# Mutations in a minibinder against a Kineococcus MarR regulator

The target is a DNA-binding MarR family transcriptional regulator from Kineococcus.

Target sequence: MSTEDLAHDLRLVVGALSRSVNAQNTLSPIRSVVLGTLAREGAMTSSDLAARRRVRPQTMAVTVKELLGLGYLTTRAHPVDGRKVLLDLSPAGREAIAADRAGRVGRLADGLRAHVGAGDLAVLTDAVHVLAALAERLGGPLDEPLATVRPTPWDAPGDGSAARDD

Starting minibinder sequence: MSEEFEKELEELLDVLDKMLNEALKEGDKEAKEKVKDTALYISMLQEGGYATPKLEEKVLNAKTPEEKLQLIIDYFNP

Co-folded model of the target and the binder:
């Protein structure tokens, strides 16, 4: 099995899981992306959002207008060009994206509980830590630390004395 | 992603722009939401790494913009 084959399979599986988790959420896909981008990257203009997400300016403008109407965004004057408006999350917007993220986690957790046995959960936890390290090398720190701890390496000749050499 | 598929995605975005304008004029809230979400799906395909060769082939071989858009929608809503 080549590294290229593994990379192909990883892209395939990650894409499939992402689409399944994202298919039914409390926010529509585009609303989730806009609120999520502001949460991660801070305030920016509608034009900045459109460019960042590769969405046509009119589509972004319509989306921003809707989110403002829902009370999910706040505005303030751009510090350099007063004709431009900086967009940021309102408290309600922060709550909305947090609920959306919790729903995605819950959906995935339900799938894991229904279809993945305890031994395989340990394998997945180990794999997630490997992938997190890769993601950090490729794109910098994750938005938040992982909640799980990498399992004890039971398939290695490990005991308490080996850990002291670390 | 092939240059042919990249060009097709840009043409579909032009179709979606027209559909968005029509939905806004008619006050069709459901159509407006569908168009906006579909435009996001296309932007995700344009970022690279998210399209499979199978999807590219299906979209390029479909006969109408409507069929192409539905294939993309189905891809993101399995």
């Amino acid at each position: 099995m080549s590294t290229e084959d593994l990379a192909h399979d990883l892209r395939l599986v990650v894409g499939a899981l992402s689409r399944s988790v994202n298919a039914q959420n409390t926010l529509s896909p585009i609303r989730s992306v806009v609120l999520g981008t502001l949460a991660r990257e801070g305030a920016m203009t509608s034009s900045d959002l459109a460019a960042r997400r590769r969405v046509r300016p009119q589509t972004m403008a319509v989306t921003v207008k809707e989110l403002l109407g829902l009370g999910y965004l706040t505005t303030r004057a751009h510090p350099v060009d007063g004709r431009k408006v900086l967009l940021d999350l309102s408290p309600a917007g922060r709550e909305a994206i947090a609920a959306d993220r919790a729903g995605r986690v819950g959906r995935l957790a339900d799938g894991l509980r229904a279809h993945v046995g305890a031994g395989d959960l340990a394998v997945l936890t180990d794999a997630v830590h490997v992938l997190a390290a890769l993601a950090e090398r490729l794109g910098g720190p994750l938005d938040e630390p992982l909640a799980t701890v990498r399992p004890t390496p039971w398939d290695a000749p490990g005991d308490g004395s080996a850990a002291r050499d670390d | 992603m092939s240059e042919e598929f990249e060009k097709e995605l840009e043409e579909l975005l032009d179709v979606l722009d027209k559909m968005l304008n029509e939905a806004l004029k008619e006050g069709d809230k459901e159509a407006k939401e569908k168009v906006k979400d579909t435009a996001l799906y296309i932007s995700m395909l344009q970022e690279g790494g998210y399209a499979t060769p199978k999807l590219e082939e299906k979209v390029l071989n479909a006969k109408t913009p409507e069929e192409k858009l539905q294939l993309i929608i189905d891809y993101f809503n399995p």

All structures and effects on binding described here come from computation, and none has been measured.

## E to V at position 10

Mutating E to V at binder position 10 is expected to reduce affinity sharply. In helix 1, E10 forms a salt bridge with R56 in a target loop. Valine cannot pair with that charge, which may explain why the variant has no reliable binding pose. The starting sequence remains the working design.

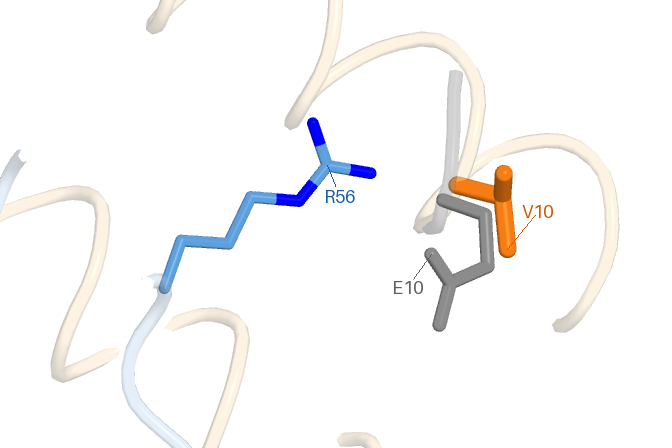
E to V at position 10 beside target R56, with the old side chain gray, the new one orange and target residues blue. Throughout, dashed lines are the polar contacts of just the one model drawn; a bond that most other predictions lack is treated as absent in the text.

## E to R at position 33

With E to R at position 33, the binder is predicted to bind far worse. E33, in helix 2, pairs with target R31 while lying near the like-charged E66. Arginine could complement E66 but would repel R31, and no convincing complex emerges.

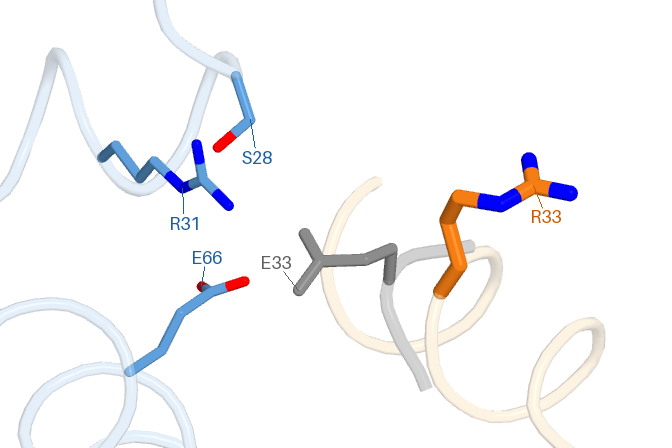
E to R at position 33, with target S28, R31 and E66.

## E to L at position 33

E to L at the same position is also expected to reduce affinity greatly, leaving the pose uncertain. Neutral leucine repels neither neighbor, so the loss common to both variants, the bridge to target R31, is the likelier cause. E33 stays.

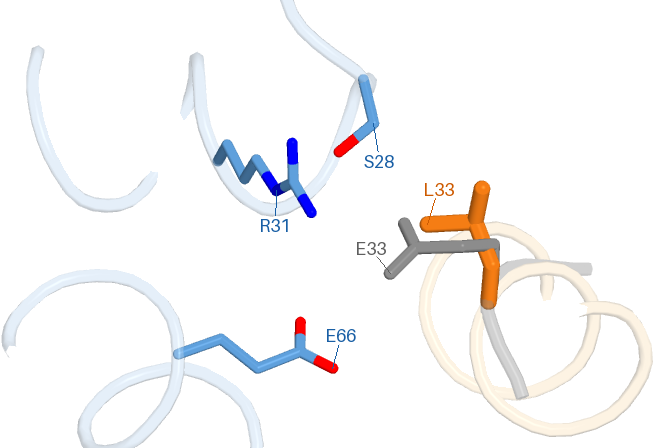
E to L at position 33, with target S28, R31 and E66.

## L to V at position 24

L to V at position 24 leaves predicted affinity essentially unchanged. L24, in helix 1, rests against target V62, which the shorter valine only grazes. Binder K32 also leaves V62, but L20 reaches it and K36 meets target T63, perhaps compensating. The working design keeps leucine.

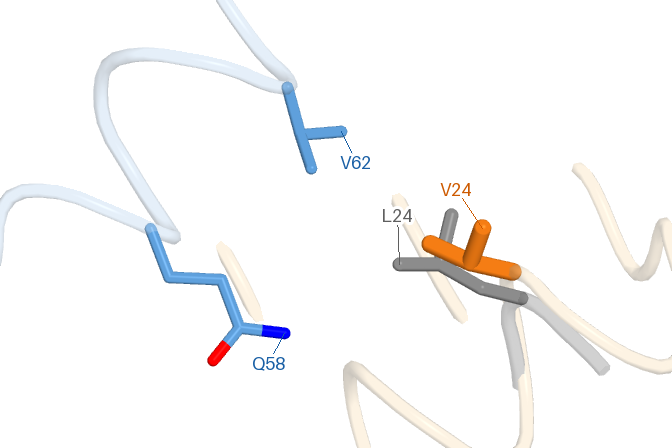
L to V at position 24, with target Q58 and V62.

## Y to Q at position 41

A large drop in affinity is expected from Y to Q at position 41. The helix 2 tyrosine lies against target P29, and aromatic rings are good partners for proline. Glutamine offers no such face, and its complex cannot be modelled with confidence.

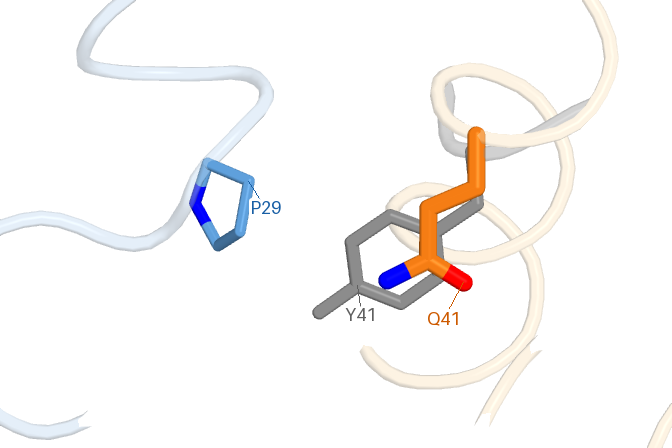
Y to Q at position 41, with target P29.

## E to P at position 10

The variant with E to P at position 10 is predicted to bind much worse and has no dependable pose. Like valine, proline removes the charge that pairs with target R56, and it may also distort helix 1.

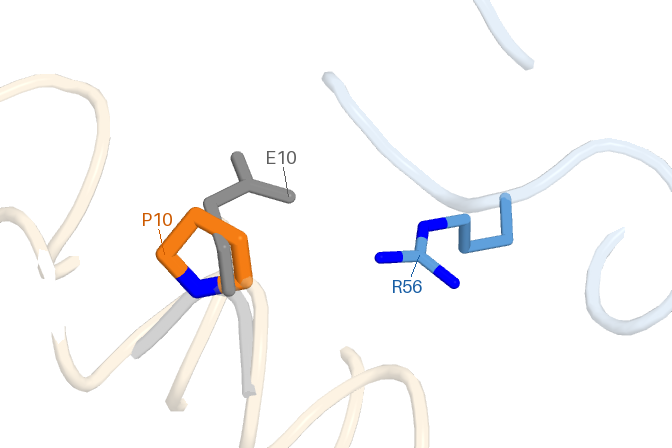
E to P at position 10, laid onto the earlier design's pose, with target R56.

## L to W at position 24

L to W at position 24 is expected to reduce affinity substantially. No reliable pose shows what replaces the leucine contact with target V62. Since valine is tolerated, the tryptophan is plausibly too bulky for this site.

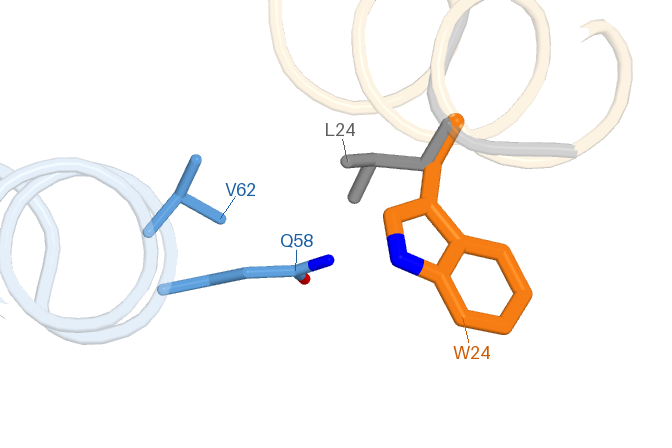
L to W at position 24, laid onto the earlier design's pose, with target Q58 and V62.

## D to E at position 37

After D to E at position 37, the binder is predicted to bind far worse, with its placement unresolved. D37, in helix 2, sits against target P29 and hydrogen-bonds to the backbone of I30. The charge is preserved, so the extra methylene probably spoils a closely spaced fit.

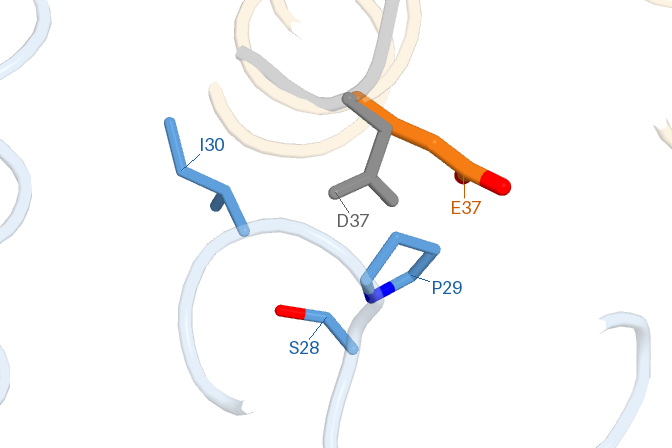
D to E at position 37, laid onto the earlier design's pose, with target S28, P29 and I30.

## P to D at position 78

P to D at position 78 is expected to reduce affinity steeply. The C-terminal proline leans on target R19. Aspartate might seem a natural partner for arginine, yet it yields no trustworthy pose, and the contacts do not explain so large an effect.

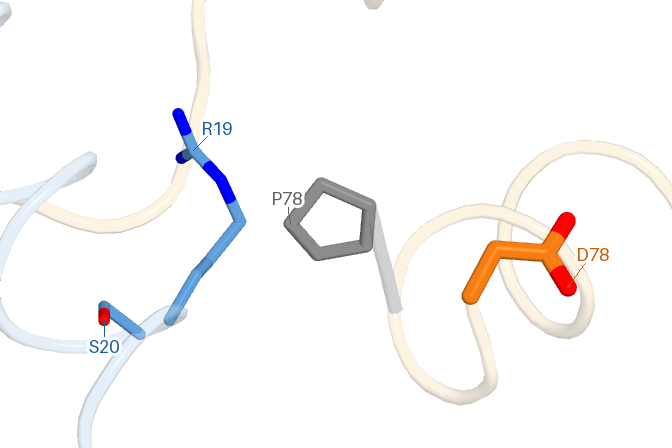
P to D at position 78, with target R19 and S20.

## N to D at position 21

Much worse binding is predicted for N to D at position 21, again without a clear pose. N21, in helix 1, hydrogen-bonds to target Q58. Aspartate has a similar shape but adds a charge and lacks the amide donor, either of which could upset that pairing.

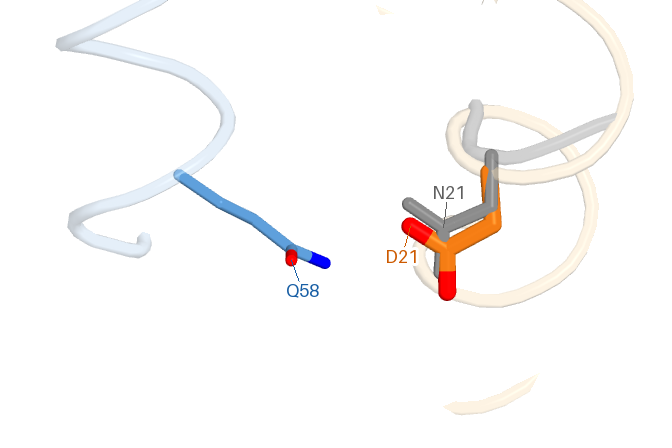
N to D at position 21, with target Q58.

## Y to W at position 41

Y to W at position 41 is predicted to bind far worse and gives no credible complex. Taken with the glutamine result, this suggests that packing on target P29 depends on tyrosine's size and shape, beyond aromaticity alone. The working design is still the starting sequence.

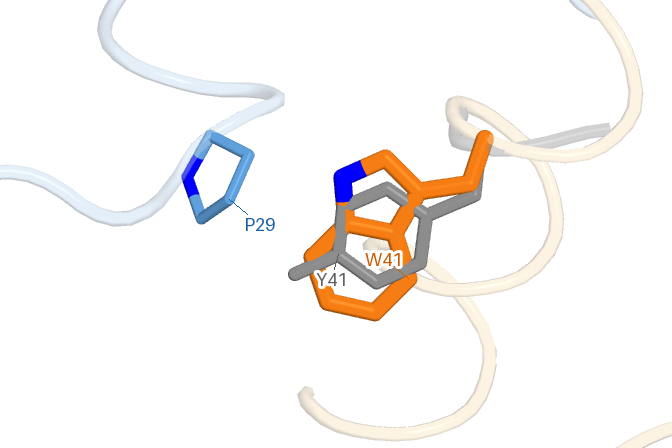
Y to W at position 41, with target P29.

## Q to L at position 46

Q to L at position 46 is expected to enhance affinity. Both residues hydrogen-bond to target R54 through their helix 2 backbone. Nearby, binder S43 shifts its hydrogen bond from the backbone of target R53 to that of R54, and binder E47 gains a salt bridge with R53. The benefit may therefore be indirect, arising from how the helix settles here. L46 enters the working design.

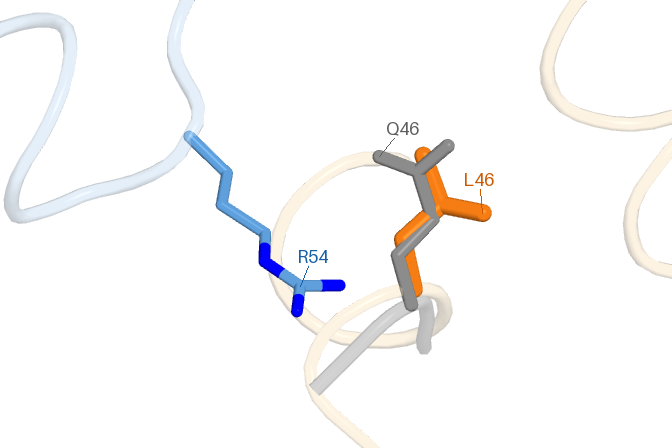
Q to L at position 46, with target R54.

## A to V at position 39

A to V at position 39 is predicted to bind worse than the updated working design. Valine packs against target T59, which the helix 2 alanine hardly reaches, but the bridge from binder E47 to target R53 disappears. The added bulk may displace the helix, and alanine is retained.

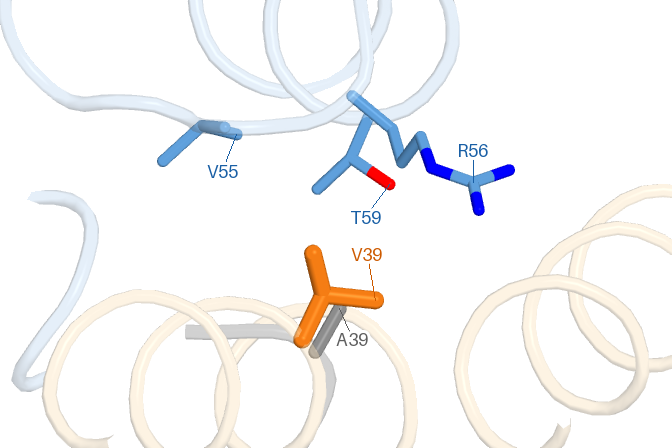
A to V at position 39, with target V55, R56 and T59.

## L to V at position 13

Affinity is expected to fall with L to V at position 13, in helix 1. Valine still touches target R56, but the bridges from binder E10 to R56 and from E47 to R53 are lost, and S43 returns to the R53 backbone. Leucine, which is kept, may hold R56 better placed for its charged partners.

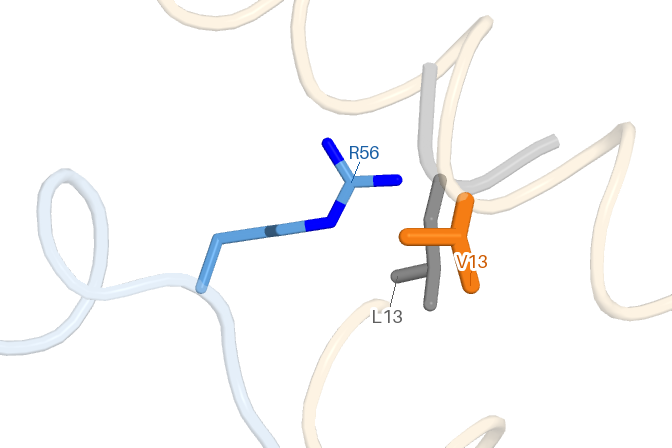
L to V at position 13, with target R56.

## G to F at position 49

With G to F at position 49, the binder is predicted to bind better. The loop glycine scarcely meets target R11, whereas phenylalanine packs on R11 and V14 and hydrogen-bonds to R11 through its backbone. Binder G48 also bonds to R11, while Y50 packs on target G15 and hydrogen-bonds to S18. This broader contact apparently outweighs losing the E47 bridge to R53, and F49 is carried forward.

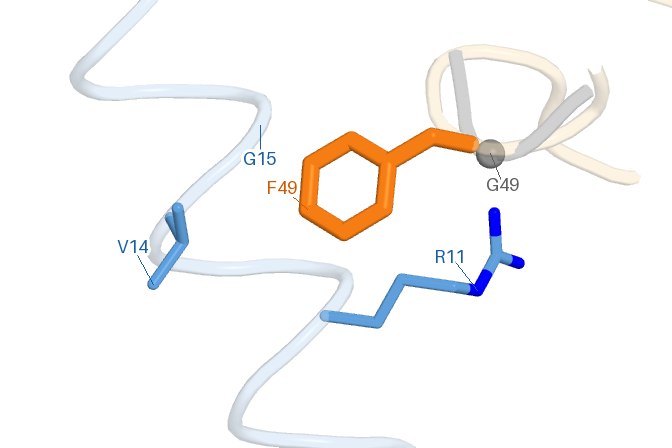
G to F at position 49, with target R11, V14 and G15.

## L to A at position 40

L to A at position 40 is expected to enhance affinity further. In helix 2, alanine keeps leucine's contacts with target P29 and I30 but gives up V33. Binder E6 and E10 gain salt bridges to target R54, and E10 adds a backbone hydrogen bond with R56. Meanwhile, binder D17 loses its bridge to R56, and L24 and K32 leave V62. The smaller side chain may let the binder reseat toward R54. A40 is kept.

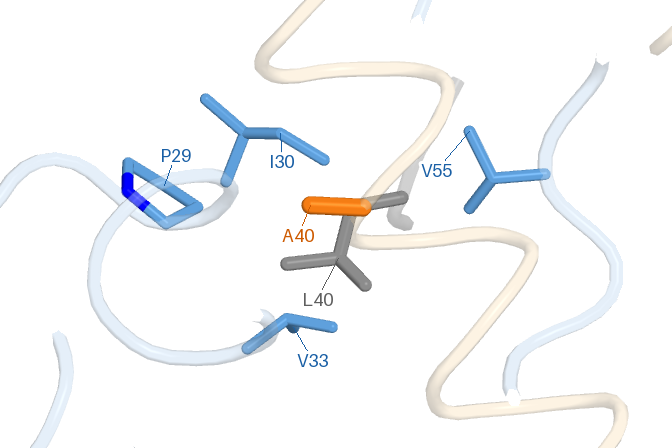
L to A at position 40, with target P29, I30, V33 and V55.

## The resulting design

The best design combines L46, F49 and A40. It is predicted to bind far better than the start, with a confidently modelled interface.

Final sequence: MSEEFEKELEELLDVLDKMLNEALKEGDKEAKEKVKDTAAYISMLLEGFYATPKLEEKVLNAKTPEEKLQLIIDYFNP

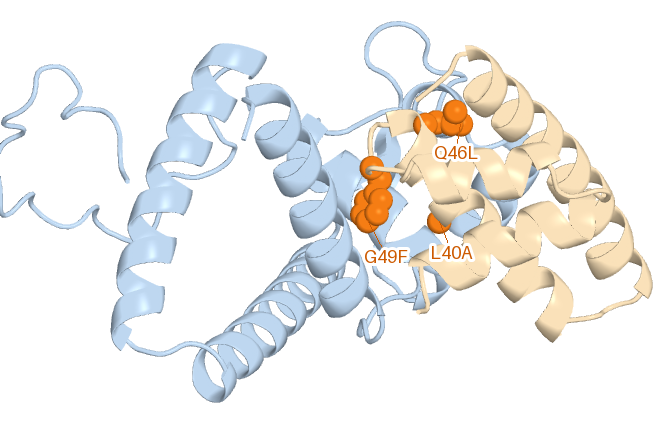
The final complex, with the target pale blue, the binder pale orange and the mutated side chains as orange spheres.

## What the target wants from a binder

The predictions favor acidic side chains facing the target's arginine-rich stretch. In the final model, binder E6 and E10 pair with R54, E10 and D14 with R56, and E47 with R52. Leucines at binder positions 13 and 46 pack against R56 and R54, respectively.

Around target P29 and I30, the preference is for a close fit from binder D37, Y41 and a small residue at 40, with M44 covering target V33. Binder L20 and the amide of N21 meet target Q58, K36 pairs with E66, and Y75 holds R19. An aromatic residue is favored at binder position 49, although its exact seating is uncertain: the final model puts F49 against target S18 and R19, and Y50 against R11 and L12.

The predictions argue against removing the acid at binder position 10 or 33, though the final model lacks the E33 bridge to R31. They also disfavor added bulk at 24, 37 or 39, a shorter side chain at 13, aspartate at 21 or 78, and glutamine or tryptophan at 41.